Refining a helical minibinder against restriction endonuclease subunit S

The target was Pasteurellaceae restriction endonuclease subunit S, or possibly one domain of it: MKKIEDVIKKIPVGKKYSQKTTFPEGLVPVLDQGKSGIIGYHNDKAGVIASIEKPAIVFANHTCYMRLICYDFSTIQNVFAFRGEETDIYWTYLATYGKQEFTEYKGHFPDFLIKEIVVPNVELTELFGQIVKESFSKIAMNDIENSFLTKIRDKLLPKLLNGEIKV

The starting design was a 66-residue minibinder: SEELVLAVISYIEKAKNDFEVLDEIAEGGENSEAGREIAEDFFVGKAAAALRVLDEIEEEEEEEEE

Here is the predicted structure of the unmutated complex.
């Protein structure tokens, strides 16, 4: 078994944002401490570049929530990003998921980093990743589809009710 | 042990198949967005739990050797 700090590589998140420095809409979502929360958006350079092919793991320091992110993003303070050093990203996400639980109101990332996980050879982590990648790709596509449909519904419904959009 | 890792991988393949079934059911349901989230949480939860059990077994073996 190895400590998580010896298995992962922390990713710089760049400029950190807050409620005051974000907009309700924009090109780049800003992740908060929540399970699926986005505090707002901005239109500058994303702090982390990610995709379905190269996702990033985020850890919320004060809530211990973890997410696998498959899109470009920025964060508020105390939201950390990382990937596997010598392990497949999907193995790394699932093997570390939930290893640190909320204990009290404090930062938890140092306690997370010293937790131990079983680390197989890189080829086994890659086999695992190949098996689950299709499922995670579907999850990512479902999230995009749901977000897009919600935005269309929210923008169109008031206009249909007001008569602003003609059939 | 690599044998335990391979056993977990086989279990995860079954969890993947369950996810595919649950996701198809949710896609056909009235509240597909909520159903998809349930299927996703089920898959991630099952996979992570299997890897946690692997960690617990290895920890117990290491403690017994000391």

The site was mostly helical. The binder's two helices lay across a hydrophobic patch that included target Trp91, Leu94, Tyr97, Phe128 and Phe136, and reached a polar stretch around target Lys138, Asn142, Asp143 and Asn146. All structures and binding outcomes here were computed, not measured. Each trial mutated the best binder so far, the incumbent.

1. With isoleucine 9 to valine, arginine 36 to isoleucine and leucine 54 to tyrosine, the variant was predicted to bind far more weakly than the start. No reliable pose emerged. Binder Arg36 had formed a salt bridge with target Glu145 and a hydrogen bond with Asn146. Isoleucine can make neither, though the other mutations may share the blame.

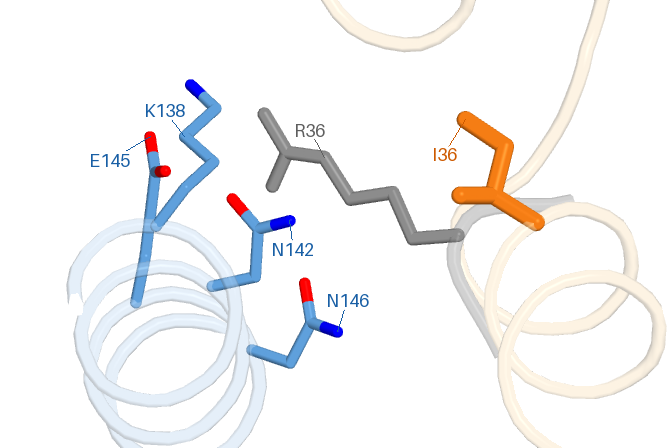
Arginine 36 (gray) to isoleucine (orange), overlaid on the earlier pose, with target Asn142, Glu145 and Asn146 in blue. Throughout, dashed lines are the polar contacts of just the one model drawn; some don't hold up in repeat predictions, and the text doesn't count them.

2. Alanine 48 to serine was computed to be about binding-neutral and was not kept. Both side chains rested against target Tyr97, suggesting room for a small hydroxyl but no reward for it.

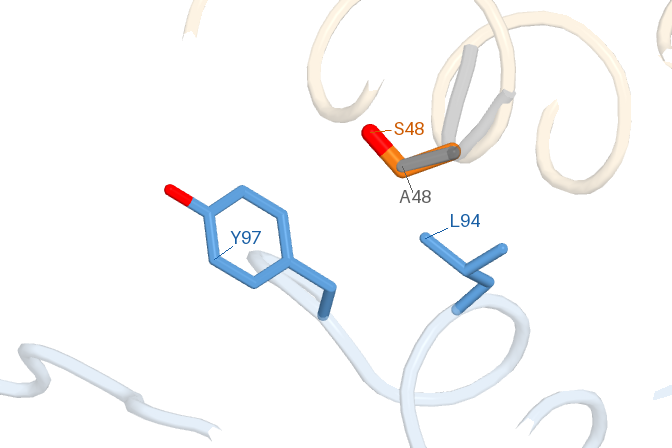
Alanine 48 to serine, beside target Leu94 and Tyr97.

3. Phenylalanine 19 to isoleucine with glutamate 59 to aspartate was a large predicted setback. Binder Phe19 had covered target Ser135, Lys138 and Ile139, while Glu59 touched target Met1. The variant could not be placed confidently, perhaps because isoleucine lacks the ring's broad surface.

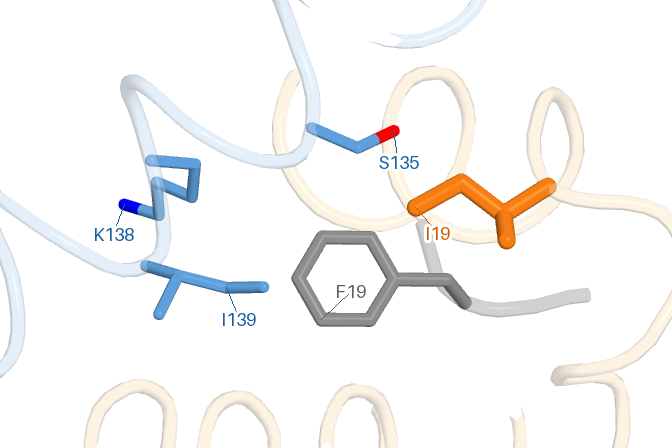
Phenylalanine 19 to isoleucine, overlaid on the earlier pose near target Ser135, Lys138 and Ile139.

4. Valine 5 to phenylalanine, alanine 47 to arginine and arginine 52 to asparagine gave a much weaker predicted binder than the incumbent. Its pose was uncertain. Binder Ala47 had sat against target Leu94, plausibly a poor place for a long, charged side chain, and a ring at position 5 may have crowded target Pro120.

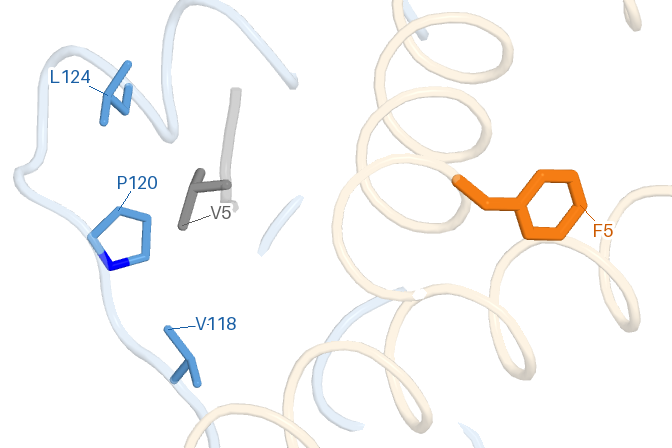
Valine 5 to phenylalanine, overlaid on the earlier pose near target Val118, Pro120 and Leu124.

5. Aspartate 23 to leucine with aspartate 55 to glutamine was a loss for modelled binding. The aspartates had paired with target Lys138 and Lys99, respectively. Neutral replacements cannot keep those salt bridges, but without a dependable pose the cause remained open.

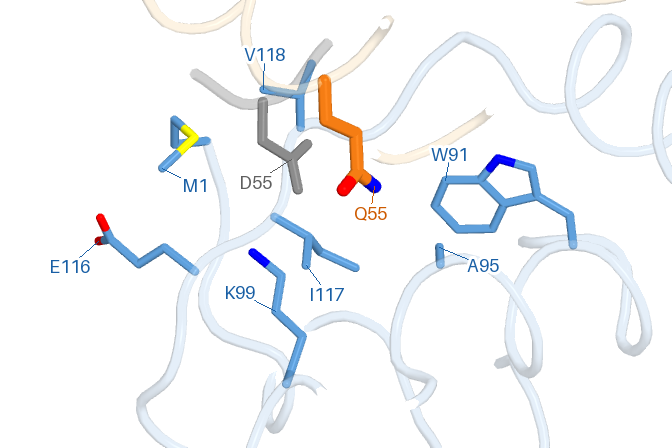
Aspartate 55 to glutamine, near target Lys99, Ile117 and Val118.

6. Isoleucine 12 to leucine was a predicted improvement and became the incumbent. Binder Ile12 had touched target Phe128, whereas leucine also reached Ile131 and Val132. Nearby contacts shifted too, with binder Val8 meeting target Phe128. Moving the side chain's branch away from the backbone probably helped the first helix settle onto this hydrophobic surface.

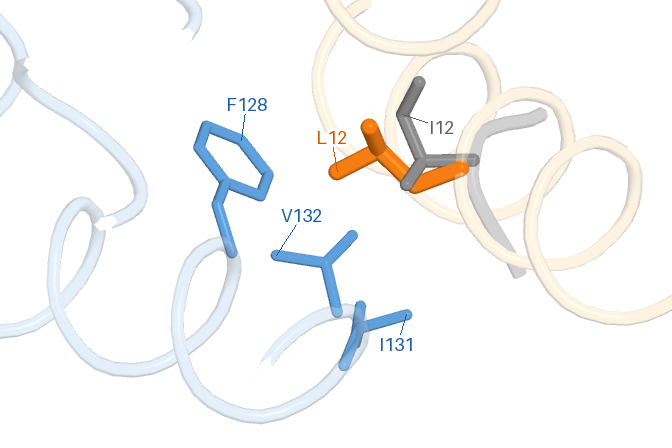
Isoleucine 12 to leucine, with target Phe128, Ile131 and Val132.

7. Glutamate 33 to histidine with valine 44 to tyrosine was expected to bind far more weakly than the incumbent. Binder Glu33 had touched target Asn146, and Val44 had nestled among target Tyr93, Tyr97 and Phe136. Another ring may not have fitted there, although no trustworthy pose showed it.

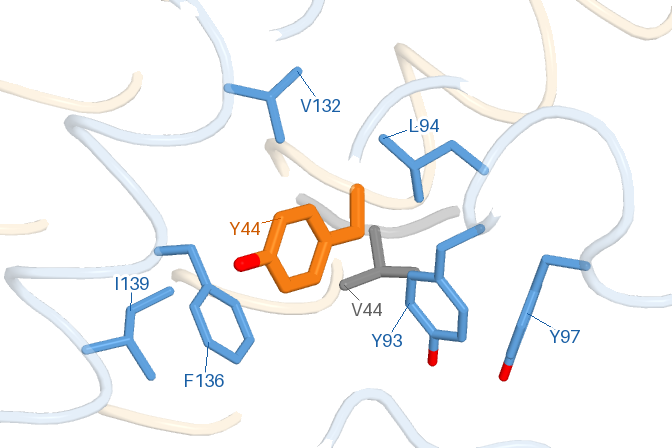
Valine 44 to tyrosine, among target Tyr93, Tyr97 and Phe136.

8. Glutamate 33 to aspartate, phenylalanine 43 to histidine and leucine 54 to tyrosine were together a large loss for predicted binding. The binder's position was unresolved. Its Phe43 had lain against target Val132, Ser135, Phe136 and Ile139, a mostly nonpolar surface that probably suited polar histidine less well.

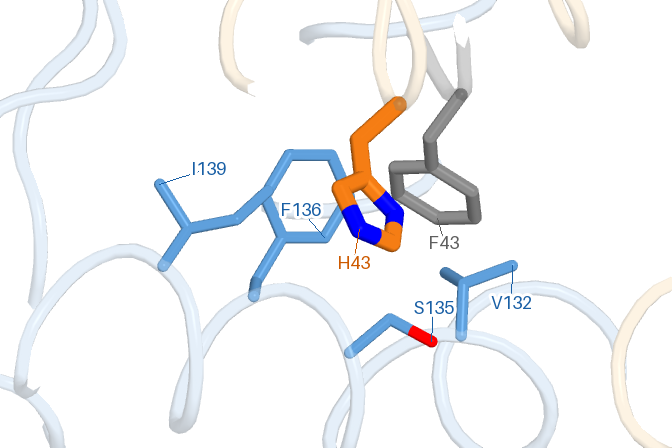
Phenylalanine 43 to histidine, overlaid on the earlier pose near target Val132, Phe136 and Ile139.

9. Phenylalanine 43 to tyrosine with glutamate 58 to aspartate was a severe computed setback. Again there was no convincing pose. Tyrosine may have buried a hydroxyl without a partner, while shortening binder Glu58 may have cost its contacts with target Met1 and Val118.

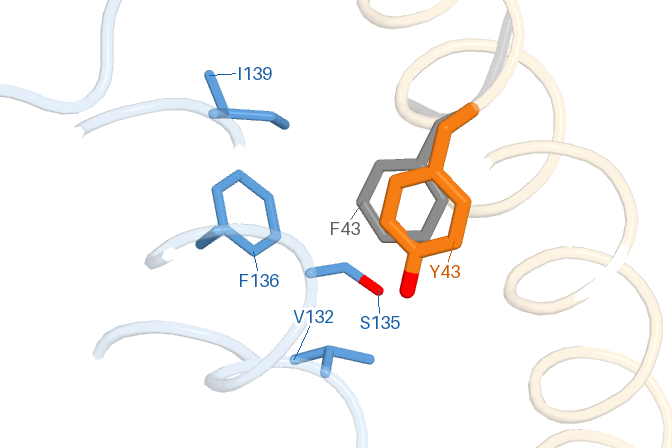
Phenylalanine 43 to tyrosine, with target Val132, Ser135, Phe136 and Ile139.

10. Glutamate 40 to arginine with glutamate 59 to tyrosine gave the stronger predicted binder, and both were carried forward. Binder Arg40 still touched target Ile139 but no longer put a negative charge beside target Asp143, a plausible source of the gain. Binder Tyr59 found no lasting partner. Elsewhere, binder Arg36 gained a hydrogen bond to target Asn142, and binder Asp55 lost its salt bridge.

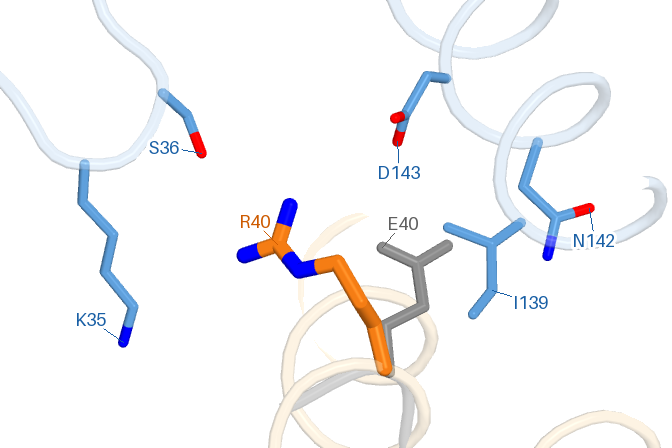
Glutamate 40 to arginine, near target Ile139, Asn142 and Asp143.

11. Valine 44 to isoleucine, leucine 51 to valine and aspartate 55 to methionine were a gain for modelled binding, and all were kept. Binder Ile44 and Val51 retained their predecessors' partners. Where Asp55 had touched only target Val118, methionine also reached target Trp91, Ala95 and Ile117. A flexible, nonpolar side chain seemed to suit that patch, though its effect was not isolated.

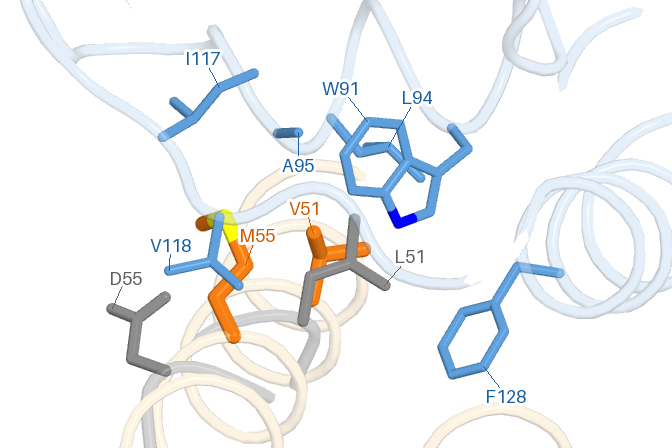
Leucine 51 to valine and aspartate 55 to methionine, with target Trp91, Ala95, Ile117 and Val118.

12. Valine 5 to isoleucine, glutamate 33 to isoleucine and arginine 52 to glutamine were a predicted improvement, giving a new incumbent. Binder Ile33 traded polar links to target Thr150 and Arg153 for packing against Leu149 and a hydrogen bond from its own backbone to target Asn146. Binder Gln52 hydrogen-bonded to target Lys99, which arginine may have repelled, and Ile5 stayed on target Leu124. Binder Arg40 also picked up target Ser36 and Asp143, so the benefit may have had several sources.

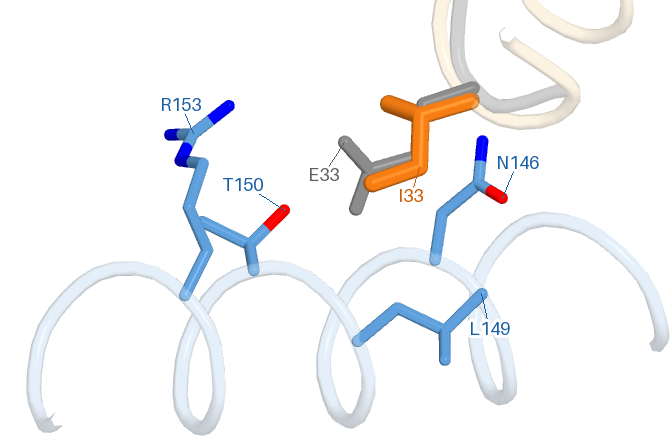
Glutamate 33 to isoleucine, beside target Asn146, Leu149, Thr150 and Arg153.

13. Lysine 16 to alanine, asparagine 17 to serine and arginine 36 to isoleucine gave a weaker predicted binder than the incumbent. Binder Ala16 lost the salt bridge to target Glu134, and Ile36 lost the one to target Glu145, along with hydrogen bonds to Asn142 and Asn146. Position 17 had no stable contact either way, so those polar losses probably explained the result.

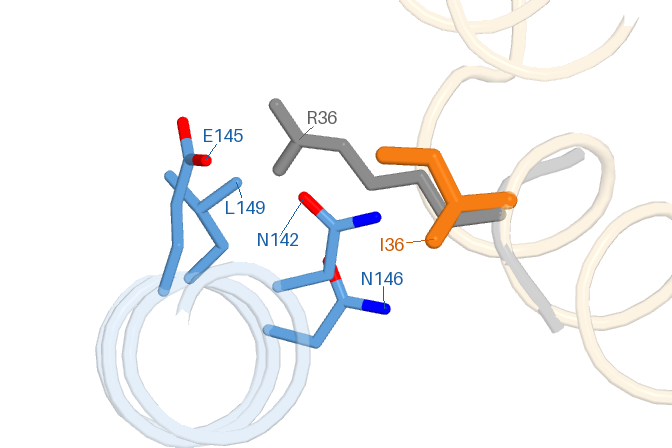
Arginine 36 to isoleucine, near target Asn142, Glu145 and Asn146.

14. Valine 8 to glycine, arginine 40 to asparagine and leucine 54 to tyrosine were a large loss for computed binding. Binder positions 8 and 54 both let go of target Phe128, and 54 also left target Leu124. Binder Asn40 hydrogen-bonded to target Asp143 in place of the salt bridge. Glycine may also have destabilized the first helix.

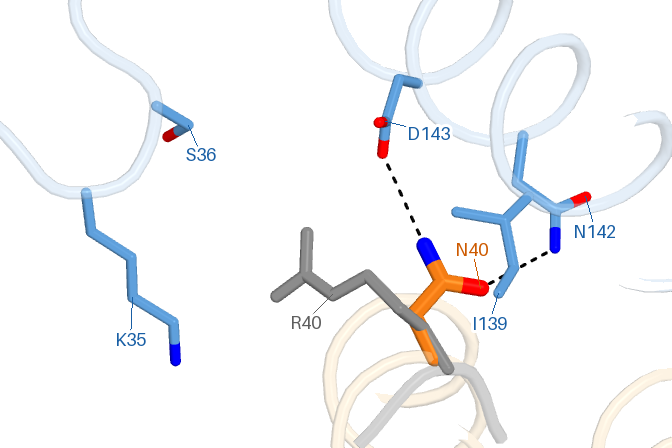
Arginine 40 to asparagine, with target Ser36, Ile139, Asn142 and Asp143.

15. Isoleucine 9 to valine, aspartate 23 to leucine and arginine 40 to asparagine were a predicted setback. Binder Leu23 gave up the salt bridge to target Lys138 and the hydrogen bond to Asn142, and binder Asn40 again lacked the charge to complement target Asp143. Position 9 shifted from target Phe128 to Ile131. Binder Glu20 paired with target Lys138, apparently without making up the difference.

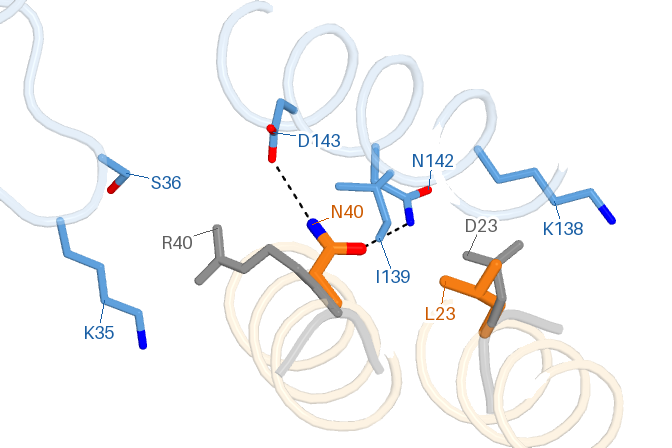
Arginine 40 to asparagine and aspartate 23 to leucine, near target Lys138, Asn142 and Asp143.

16. Isoleucine 5 to phenylalanine, leucine 12 to isoleucine and isoleucine 44 to leucine gave a variant expected to bind more weakly than the incumbent. The contacts explained little: binder positions 12 and 44 kept their partners, and Phe5 added target Leu127. However, binder Val8 left target Phe128, consistent with undoing the mutation from trial 6.

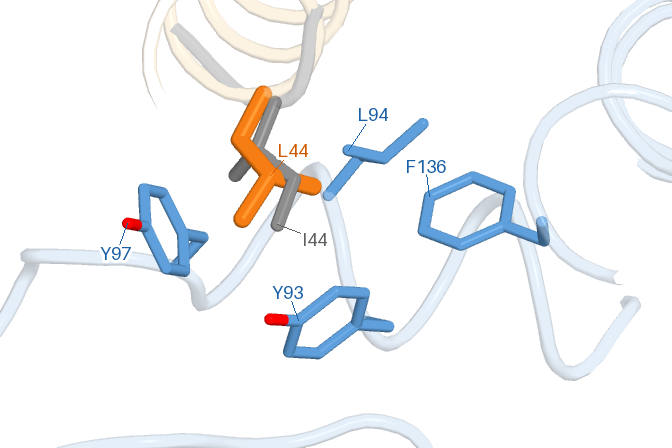
Isoleucine 44 to leucine, among target Tyr93, Tyr97 and Phe136.

17. Alanine 48 to isoleucine was a large loss for predicted binding. No credible pose remained. Since alanine and serine had both fitted against target Tyr97, the bulky, branched side chain probably held the surfaces apart.

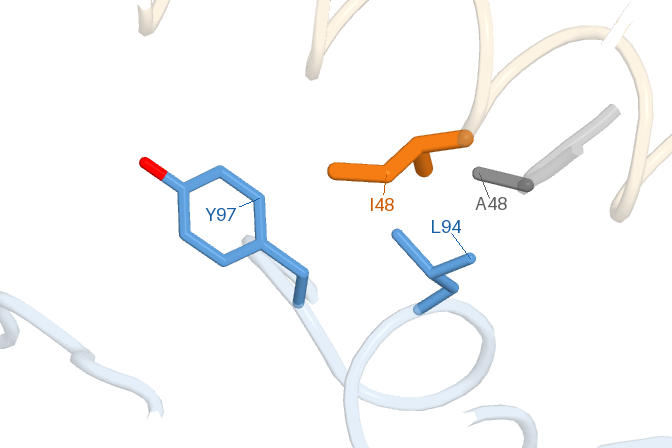
Alanine 48 to isoleucine, beside target Leu94 and Tyr97.

The best design came from trial 12: SEELILAVISYLEKAKNDFEVLDEIAEGGENSIAGREIARDFFIGKAAAAVQVLMEIEYEEEEEEE

It carried the new residues Ile5, Leu12, Ile33, Arg40, Ile44, Val51, Gln52, Met55 and Tyr59. Its interface was modelled confidently, and it was predicted to bind far better than the start.

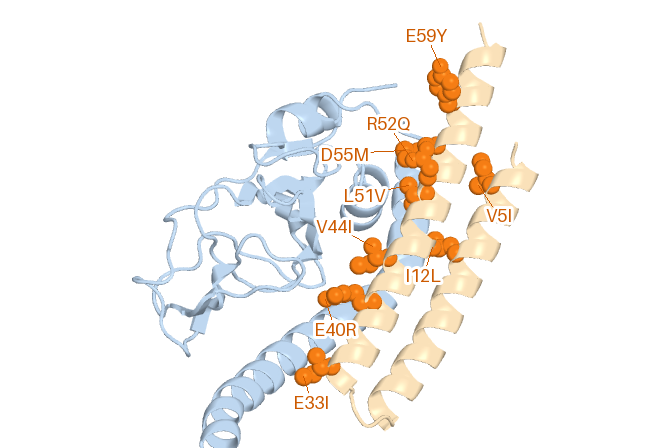
The final complex, with the target pale blue, the binder pale orange and side chains that differ from the start as orange spheres.

Against this target, the predictions favored a closely fitted hydrophobic core. On the binder, that meant leucine at 12 and aliphatic residues at 8, 9, 51 and 54 around target Phe128, isoleucine at 44 among the target's aromatic rings, and methionine at 55 toward target Trp91. Binder Phe19 and Phe43 flanked target Ser135, while small residues at 47 and 48 allowed a close approach to target Leu94 and Tyr97.

Around that core, they favored complementary polar side chains: binder Lys16 for target Glu134, binder Asp23 for target Lys138, binder Arg36 and Arg40 for target Glu145 and Asp143, and binder Gln52 for target Lys99. They disfavored bulk at binder positions 47 and 48, polar rings at 43, tyrosine at 44 or 54, and removing the charges at 16, 23, 36 or 40. Only positions 12 and 48 were tested alone, so the other preferences remained inferences from combined mutations and modelled contacts.